# Substitutions in a nanobody directed at the phosphocarrier protein HPr

The target was bacterial HPr, a small phosphocarrier protein of the sugar phosphotransferase system. The binder was a nanobody, and numbering is sequential along each chain.

Target sequence: MRCVDLRIVNKLGLHARASSKFIQVARQFRCNIEIGVRDGELVDAKGILNLLTLAAGKGTVLTLRVNGEDEEDALEALKSIIADRFGEAE

Starting nanobody: QVQLQESGGGLVQAGGSLRLSCAVSGSISDDALLGWYRQAPGKQREFVASIFSSGQEYYRDSVKGRFTISRDNAKNTVYLQMNSLKPEDTAVYYCNAVPDPDIALGIFKTYWGQGTQVTVSS

Structure prediction before any mutation:
Amino acid sequence: MRCVDLRIVNKLGLHARASSKFIQVARQFRCNIEIGVRDGELVDAKGILNLLTLAAGKGTVLTLRVNGEDEEDALEALKSIIADRFGEAE
Amino acid sequence: QVQLQESGGGLVQAGGSLRLSCAVSGSISDDALLGWYRQAPGKQREFVASIFSSGQEYYRDSVKGRFTISRDNAKNTVYLQMNSLKPEDTAVYYCNAVPDPDIALGIFKTYWGQGTQVTVSS
């Protein structure tokens, strides 16, 4: 099991399109993936409504918890898409 | 029903190159995230690379700089160009597809191919 904190860096944050991309990456992996605002409740990161409900804006720190056989690969992929601003220019 | 069929595997000497192809048939949106996994004998299946329809790519660290993923949306095909192959790259390579959730209202599936063998000899 791995648990890390990650900062949202894209201008629009976890809006609908960014959340869809996050989910597509998360669903490539078999492990359990959970996400939430730091110190908040963790929810299943493979559910689109869960991510939209977070309403995480730029600068928000999220906790990402991964647990399963492919957890290291999942963690690296999800860190990468967040760091890459979900492919957004800003 | 969606089907994924890999091809292009084979036997190659260390340092050589192979190009894998995965044809996606059936009703899947162009927005699907396409990817490659591999499984060596006695080991767990591991992520290799993935690509969005926009062209945004992700790689496991051990293949960065050696492998390149690409896709041809007109042919509905994803490719893995594997260069500088090493014996530790020997595995069955699987193609994977994850549909865009905005298009898959009510139905949400991940699709896998049957795999293609890659063997790298020293």
């Amino acid at each position: 099991m791995r648990c890390v904190d990650l900062r949202i860096v894209n201008k629009l944050g976890l809006h609908a399109r960014a959340s869809s991309k996050f989910i597509q990456v998360a669903r490539q992996f078999r492990c359990n993936i959970e996400i939430g605002v730091r110190d908040g409740e963790l929810v299943d990161a493979k559910g689109i409504l869960n991510l939209l409900t977070l309403a995480a804006g730029k600068g928000t720190v999220l906790t990402l918890r991964v647990n399963g056989e492919d957890e290291e690969d999942a963690l690296e992929a999800l860190k990468s898409i967040i760091a890459d601003r979900f492919g957004e220019a800003e | 029903q969606v089907q994924l069929q890999e091809s292009g595997g084979g036997l190659v000497q260390a340092g050589g190159s192979l190009r894998l192809s995965c044809a996606v048939s059936g009703s899947i949106s162009d927005d699907a995230l396409l990817g490659w996994y591999r499984q060596a004998p006695g080991k767990q299946r591991e992520f290799v690379a993935s690509i969005f329809s926009s062209g945004q790519e992700y790689y496991r660290d051990s293949v960065k700089g050696r492998f390149t993923i690409s896709r041809d949306n007109a042919k509905n095909t994803v490719y893995l160009q594997m260069n500088s192959l090493k014996p530790e790259d020997t595995a069955v390579y699987y193609c994977n597809a994850v549909p865009d959730p905005d298009i898959a209202l009510g139905i949400f599936k991940t699709y896998w191919g049957q795999g293609t063998q890659v063997t790298v000899s020293s």

No binding was measured: the structures and the effects of every substitution are model predictions. In the starting pose, the nanobody lay across helical and loop residues of HPr. In CDR1, binder Leu33 packed on the target's Gln24, Val25 and Gln28. In CDR2, Phe52 covered Lys21, Gln24, Val25 and Ile81, Tyr58 lay on Ser80 and Ile81, and Ser50 and Gln56 hydrogen-bonded to Gln28 and Asp84. In CDR3, the backbones of Val98 and Phe108 hydrogen-bonded to Gln24 and Arg27. Each variant below was compared with the parent, the best design up to that point.

## 1. p.Thr110Asp

This CDR3 substitution brought a large predicted gain, and the variant became the parent. Thr110 had made no steady contact with the target, whereas Asp110 formed a salt bridge with the target's Arg27. Opposite charges probably account for much of the benefit. Nearby, binder Gln44 also gained a hydrogen bond to Arg30, while the backbone hydrogen bond from Phe108 to Arg27 was lost.

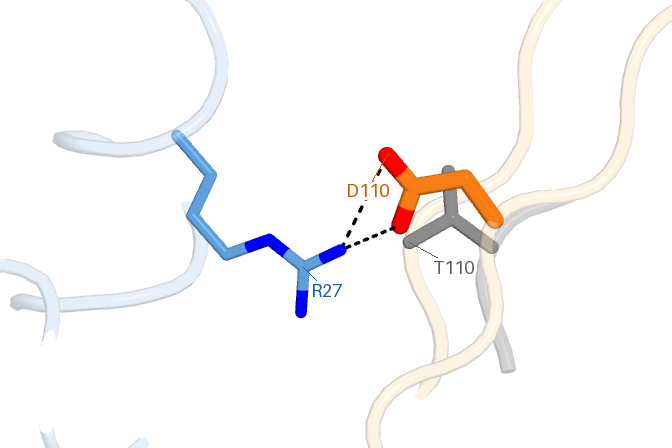
Close-up of p.Thr110Asp near target Arg27, with the old binder laid onto the new pose; the old side chain is gray, the new one orange and the target's residues blue. Each close-up shows one of several predicted models, with close polar atoms joined by dashes; the discussion ignores those that don't recur across predictions.

## 2. p.Phe108Asn

Replacing this CDR3 aromatic residue left predicted binding essentially unchanged, so the parent was retained. Phe108 had packed on the target's Ile23 and Arg27; the smaller, polar Asn108 made no lasting contact with HPr. The packing at this position therefore seemed to contribute little by itself in this parent.

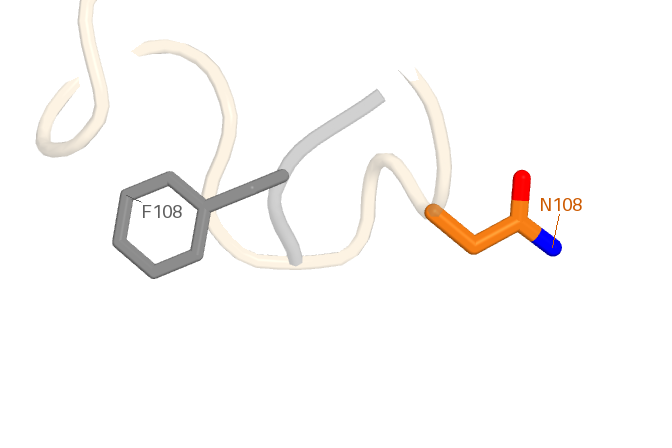
Close-up of p.Phe108Asn, with the old binder laid onto the new pose; no target residue is close enough to be drawn.

## 3. p.Pro101His

The exchange of proline for histidine in CDR3 carried a large predicted loss, and the parent stood. Pro101 had rested against the target's Ser20 and Gln24. With His101 the model no longer gave a trustworthy placement, so no new contact can be described. The larger, polar ring was possibly a poor replacement for compact proline.

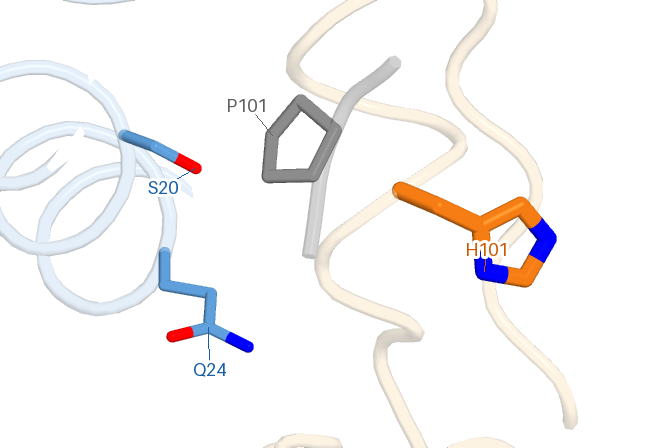
Close-up of p.Pro101His, with target residues Ser20 and Gln24.

## 4. p.Phe52Trp

A large predicted loss followed this CDR2 substitution, and the parent was kept. Both Phe52 and Trp52 packed on the target's Lys21, Gln24 and Val25, so the contacts do not explain the result. The backbone hydrogen bond from binder Arg45 to Arg30 disappeared, but it had also disappeared in the neutral Phe108Asn variant. Tryptophan's extra bulk may have been unwelcome.

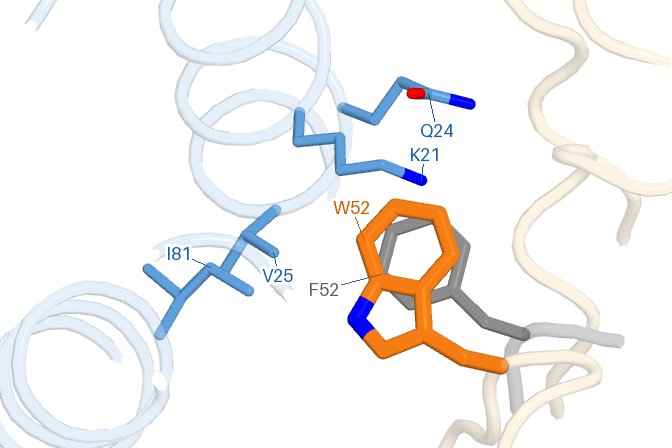
Close-up of p.Phe52Trp, with target residues Lys21, Gln24, Val25 and Ile81.

## 5. p.Phe52Tyr with p.Phe108Asn

Together, these CDR2 and CDR3 substitutions gave a large predicted loss; the parent did not change. Phe52 had covered Lys21, Gln24 and Val25 of HPr, and Phe108 had covered Ile23 and Arg27, but the variant's own pose was unreliable. Since Phe108Asn alone had been neutral, suspicion falls on Tyr52, whose added hydroxyl may not suit this packed position, or on the combination.

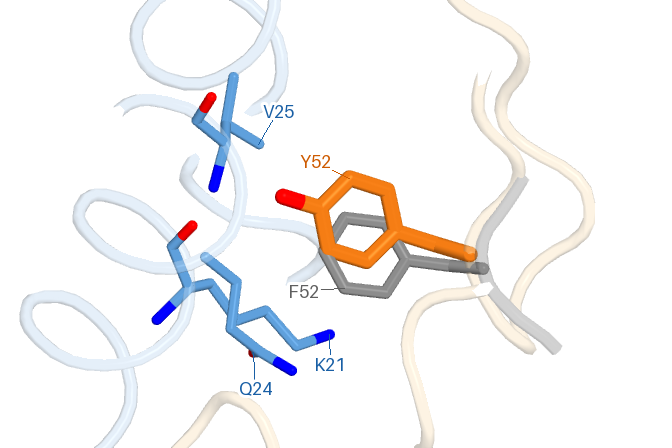
Close-up of p.Phe52Tyr, laid onto the earlier design's pose, with target residues Lys21, Gln24 and Val25.

## 6. p.Phe52Leu with p.Phe108His

The pair was predicted to weaken binding greatly, leaving the parent in place. The same two aromatic residues were replaced, one by a smaller aliphatic side chain and the other by a more polar ring, and no dependable pose resulted. Loss of Phe52's aromatic surface over Lys21, Gln24 and Val25 may have contributed, but neither substitution was tested alone.

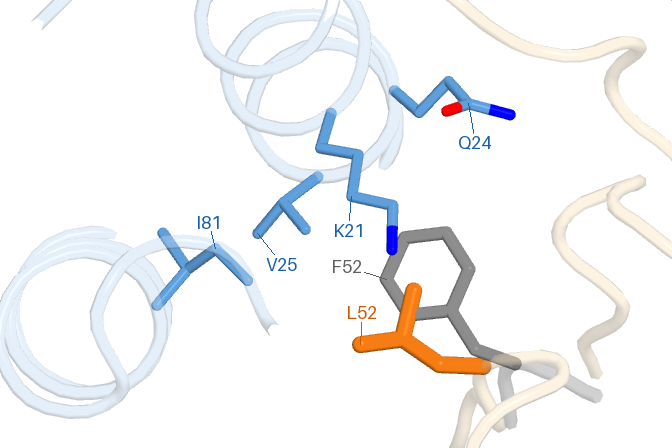
Close-up of p.Phe52Leu, laid onto the earlier design's pose, with target residues Lys21, Gln24, Val25 and Ile81.

## 7. p.Gln56Ile

Exchanging this CDR2 glutamine for isoleucine produced no appreciable predicted change, and the parent was retained. Gln56 had hydrogen-bonded to the target's Asp84 and packed against it; Ile56 only grazed Asp84 and Gly87. That hydrogen bond was apparently worth little, perhaps because the site is at the margin of the interface.

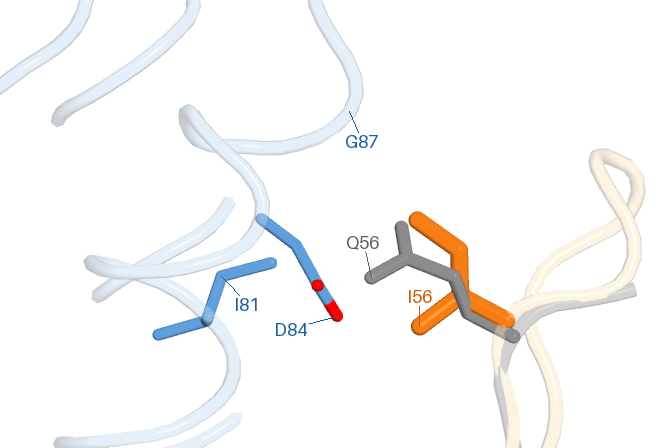
Close-up of p.Gln56Ile, with target residues Ile81, Asp84 and Gly87.

## 8. p.Ser50Phe with p.Tyr58Gln

These two CDR2 substitutions resulted in a large predicted loss, so the parent was unchanged. Ser50 had hydrogen-bonded to the target's Gln28, while Tyr58 had packed on Val25, Ala77 and Ile81. The variant yielded no pose firm enough to interpret. Phenylalanine cannot replace serine's side-chain hydrogen bond, and glutamine lacks an aromatic ring, but the two effects cannot be separated.

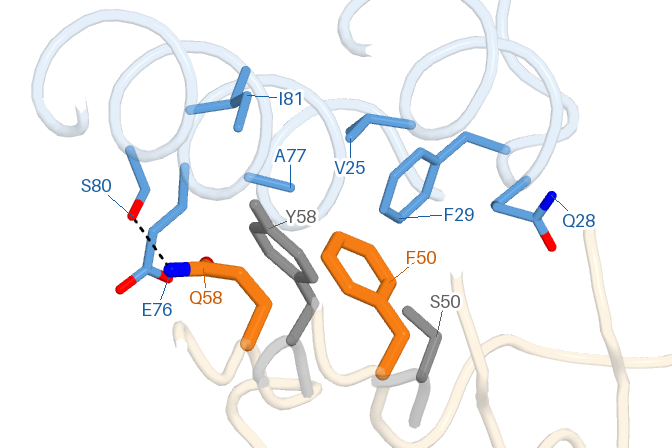
Close-up of p.Ser50Phe and p.Tyr58Gln, with target residues Val25, Gln28, Phe29, Glu76, Ala77, Ser80 and Ile81.

## 9. p.Leu33Asp

Placing an acid at this CDR1 position caused a large predicted loss, and the parent remained. Leu33 had packed on Gln24, Val25 and Gln28 of the target. The model could not position the Asp33 variant with confidence. A charged side chain was probably ill suited to a spot that had been filled by an apolar one.

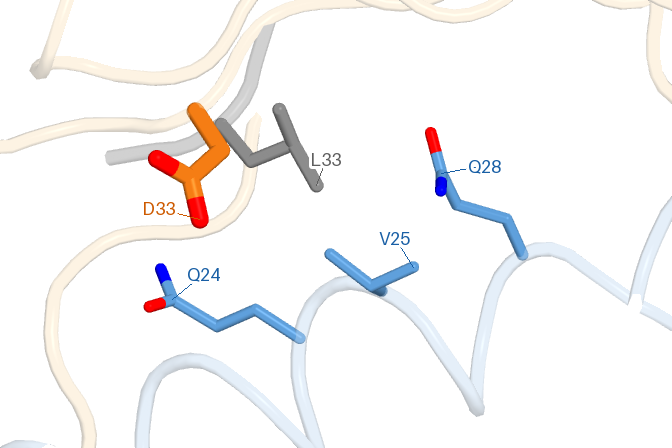
Close-up of p.Leu33Asp, laid onto the earlier design's pose, with target residues Gln24, Val25 and Gln28.

## 10. p.Tyr58Val

Shortening this CDR2 side chain led to a large predicted loss; the parent was carried on. Tyr58 had lain against the target's Val25, Ala77 and Ile81, and the valine variant lacked a credible pose. Valine is apolar but small and without a ring, which suggests that apolar character alone was not enough here.

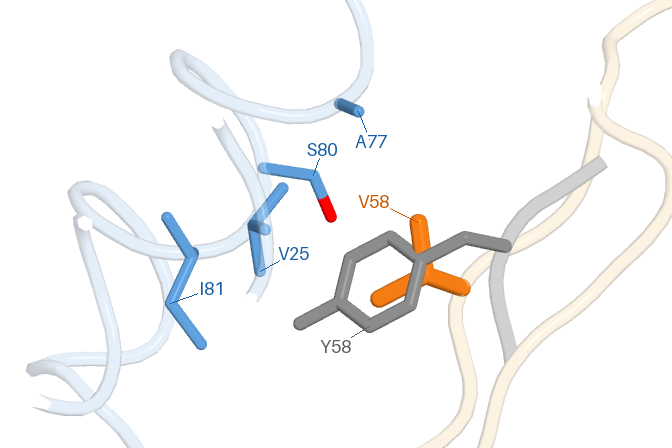
Close-up of p.Tyr58Val, with target residues Val25, Ala77, Ser80 and Ile81.

## 11. p.Leu33Ile with p.Tyr58Leu

This CDR1 and CDR2 pair also suffered a large predicted loss, and the parent was not replaced. Leu33 had packed on Gln24, Val25 and Gln28, and Tyr58 on Val25, Ala77 and Ile81; the modelled complex became uncertain. Leucine's missing aromatic ring at position 58 is one plausible cause, though Ile33 could equally have contributed.

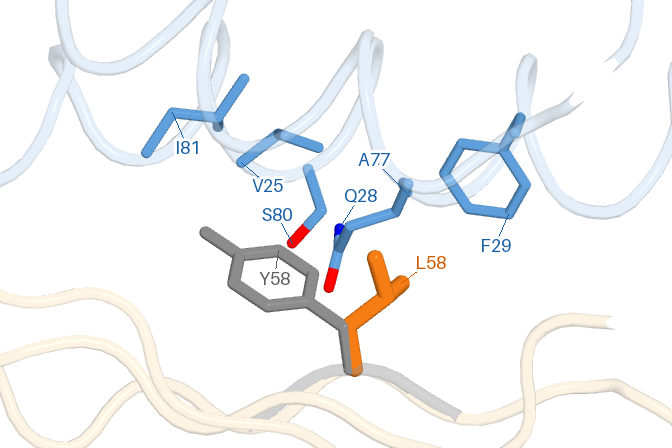
Close-up of p.Tyr58Leu, laid onto the earlier design's pose, with target residues Val25, Gln28, Phe29, Ala77, Ser80 and Ile81.

## 12. p.Leu33Val

Even this conservative CDR1 substitution gave a large predicted loss, and the parent was kept. Val33 is apolar like Leu33 but smaller, and its complex could not be modelled reliably. Leucine's greater reach may matter for covering the target's Gln24, Val25 and Gln28.

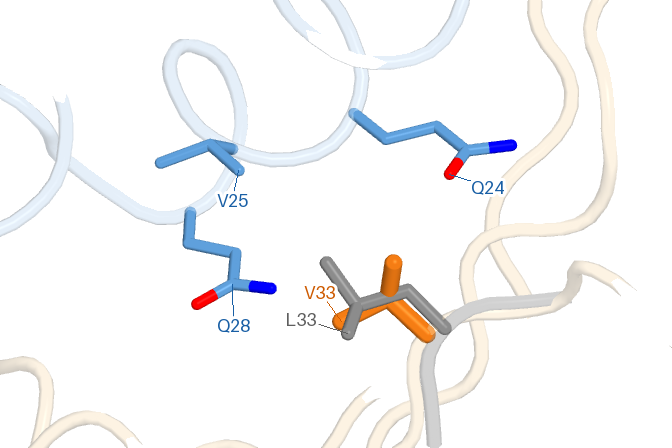
Close-up of p.Leu33Val, with target residues Gln24, Val25 and Gln28.

## 13. p.Pro101Lys with p.Phe108Val

The two CDR3 substitutions combined in a large predicted loss, so the parent held its place. Pro101 had packed on the target's Ser20 and Gln24, and Phe108 on Ile23 and Arg27; neither replacement could be placed securely. The long, charged lysine may have fitted poorly, as histidine seemed to at the same position, but a contribution from Val108 cannot be excluded.

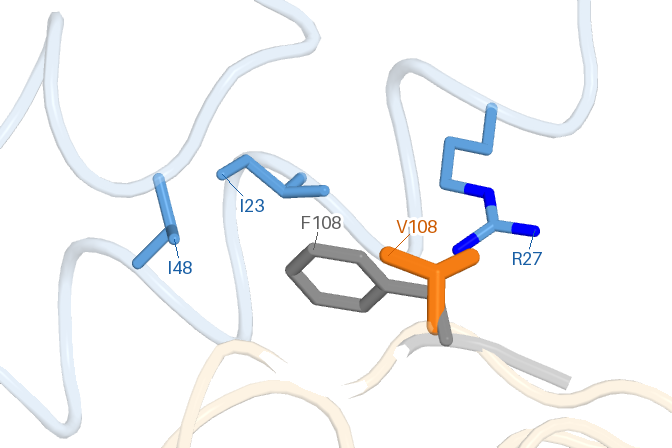
Close-up of p.Phe108Val, laid onto the earlier design's pose, with target residues Ile23, Arg27 and Ile48.

## 14. p.Tyr58Phe

Removing the hydroxyl from this CDR2 residue produced a clear predicted gain, and the variant became the parent. Phe58 kept the packing on Val25, Ala77 and Ile81 of HPr. A wholly apolar ring probably suits these largely apolar neighbours better. Binder Gln56 also gained a hydrogen bond to Ser80, while Pro101 lost its packing on Gln24.

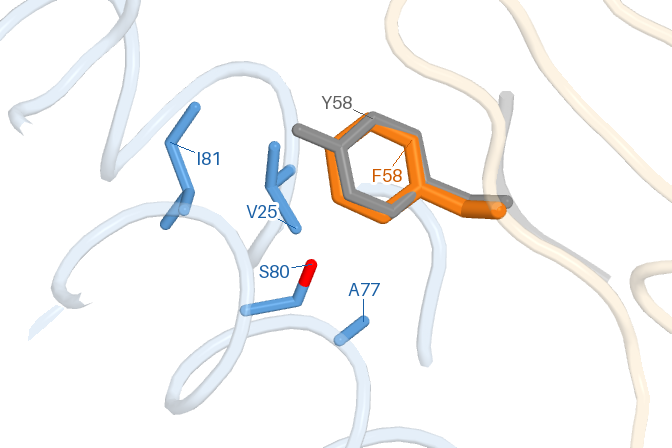
Close-up of p.Tyr58Phe, with target residues Val25, Ala77, Ser80 and Ile81.

## 15. p.Asp31Thr

Substituting threonine for this CDR1 acid incurred a large predicted loss, and the parent was retained. Asp31 had formed a salt bridge with the target's Arg17 as well as a backbone hydrogen bond to Gln24. Thr31 preserved only the latter. The uncharged side chain's inability to pair with Arg17 is the likeliest explanation.

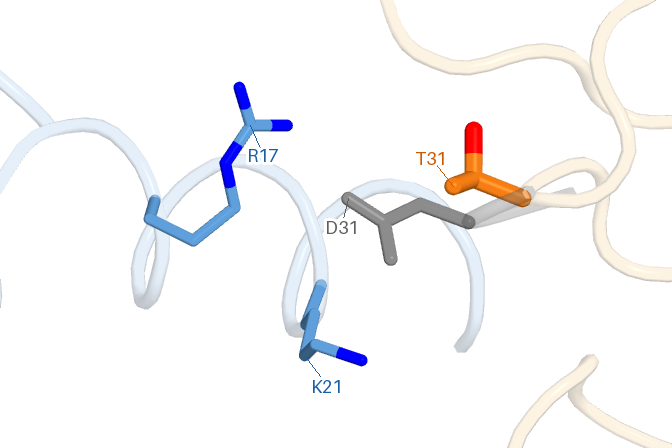
Close-up of p.Asp31Thr, with target residues Arg17 and Lys21.

## 16. p.Val98Ile

The slightly longer aliphatic side chain in CDR3 conferred a clear predicted gain, and this variant became the parent. Ile98 maintained the backbone hydrogen bond to the target's Gln24 and the packing on it, and extended that packing to Gln28. The added apolar surface probably helped. Binder Asp100 also gained a hydrogen bond to Ser20, and Pro101 packed on Gln24 again.

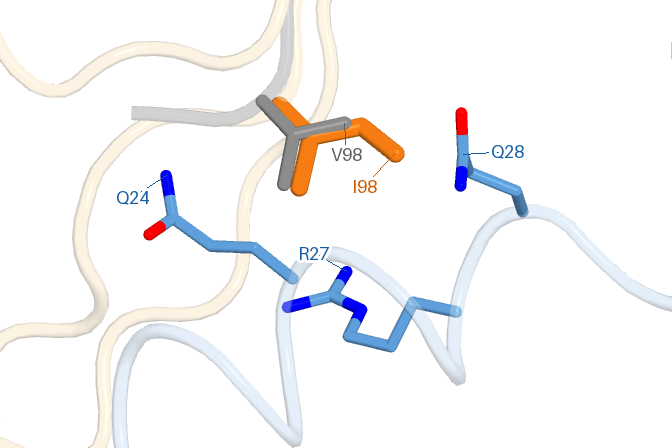
Close-up of p.Val98Ile, with target residues Gln24, Arg27 and Gln28.

## 17. p.Gln56Lys with p.Pro99Gln

This CDR2 and CDR3 pair yielded a clear predicted gain and became the parent. Lys56 retained the hydrogen bond to the target's Ser80 and packed on Ser80 and Asp84; its positive charge may favour the acidic Asp84. Residue 99 touched Gln24 only lightly before and after. Elsewhere, binder Ile103 gained packing on Ala16 and Arg17, while Pro101 lost its packing on Ser20 and Gln24. The two substitutions' contributions remain unseparated.

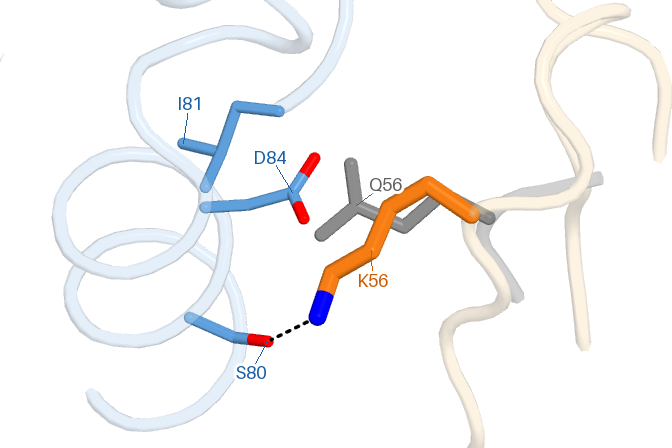
Close-up of p.Gln56Lys, with target residues Ser80, Ile81 and Asp84.

## The final design

The best design was this last variant, carrying Asp110, Phe58, Ile98, Lys56 and Gln99. Overall, it showed a large predicted gain over the starting nanobody, with a confidently modelled interface.

Final nanobody: QVQLQESGGGLVQAGGSLRLSCAVSGSISDDALLGWYRQAPGKQREFVASIFSSGKEFYRDSVKGRFTISRDNAKNTVYLQMNSLKPEDTAVYYCNAIQDPDIALGIFKDYWGQGTQVTVSS

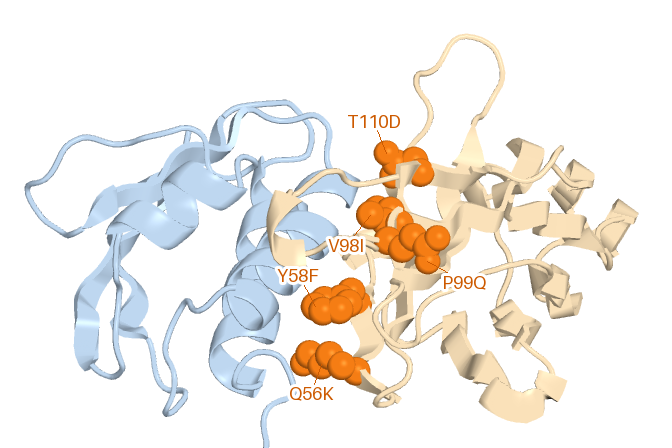
The whole final complex, with the target pale blue, the binder pale orange and the side chains that differ from the start shown as orange spheres.

## What this target wants from a binder

The predictions favor an apolar core edged by acids. At binder position 33, leucine was preferred to both valine and aspartate. Position 52 favored phenylalanine: tryptophan was worse, and the variants containing tyrosine or leucine also fared badly, though in pairs. Position 58 called for an aromatic ring, preferably without a hydroxyl, against the target's Val25, Ala77 and Ile81. At position 98, isoleucine improved on valine.

Around this core, the target's arginines reward acids: Asp31 faced Arg17, and Asp110 faced Arg27. Proline is best left at position 101, where histidine was harmful and lysine appeared in a losing pair. Position 56 was more tolerant; isoleucine was neutral, and lysine was favorable alongside Gln99. Position 108 accepted asparagine, but histidine and valine there were tested only within losing pairs. The main things to avoid are polar, charged or undersized side chains in the core, and the loss of either acid.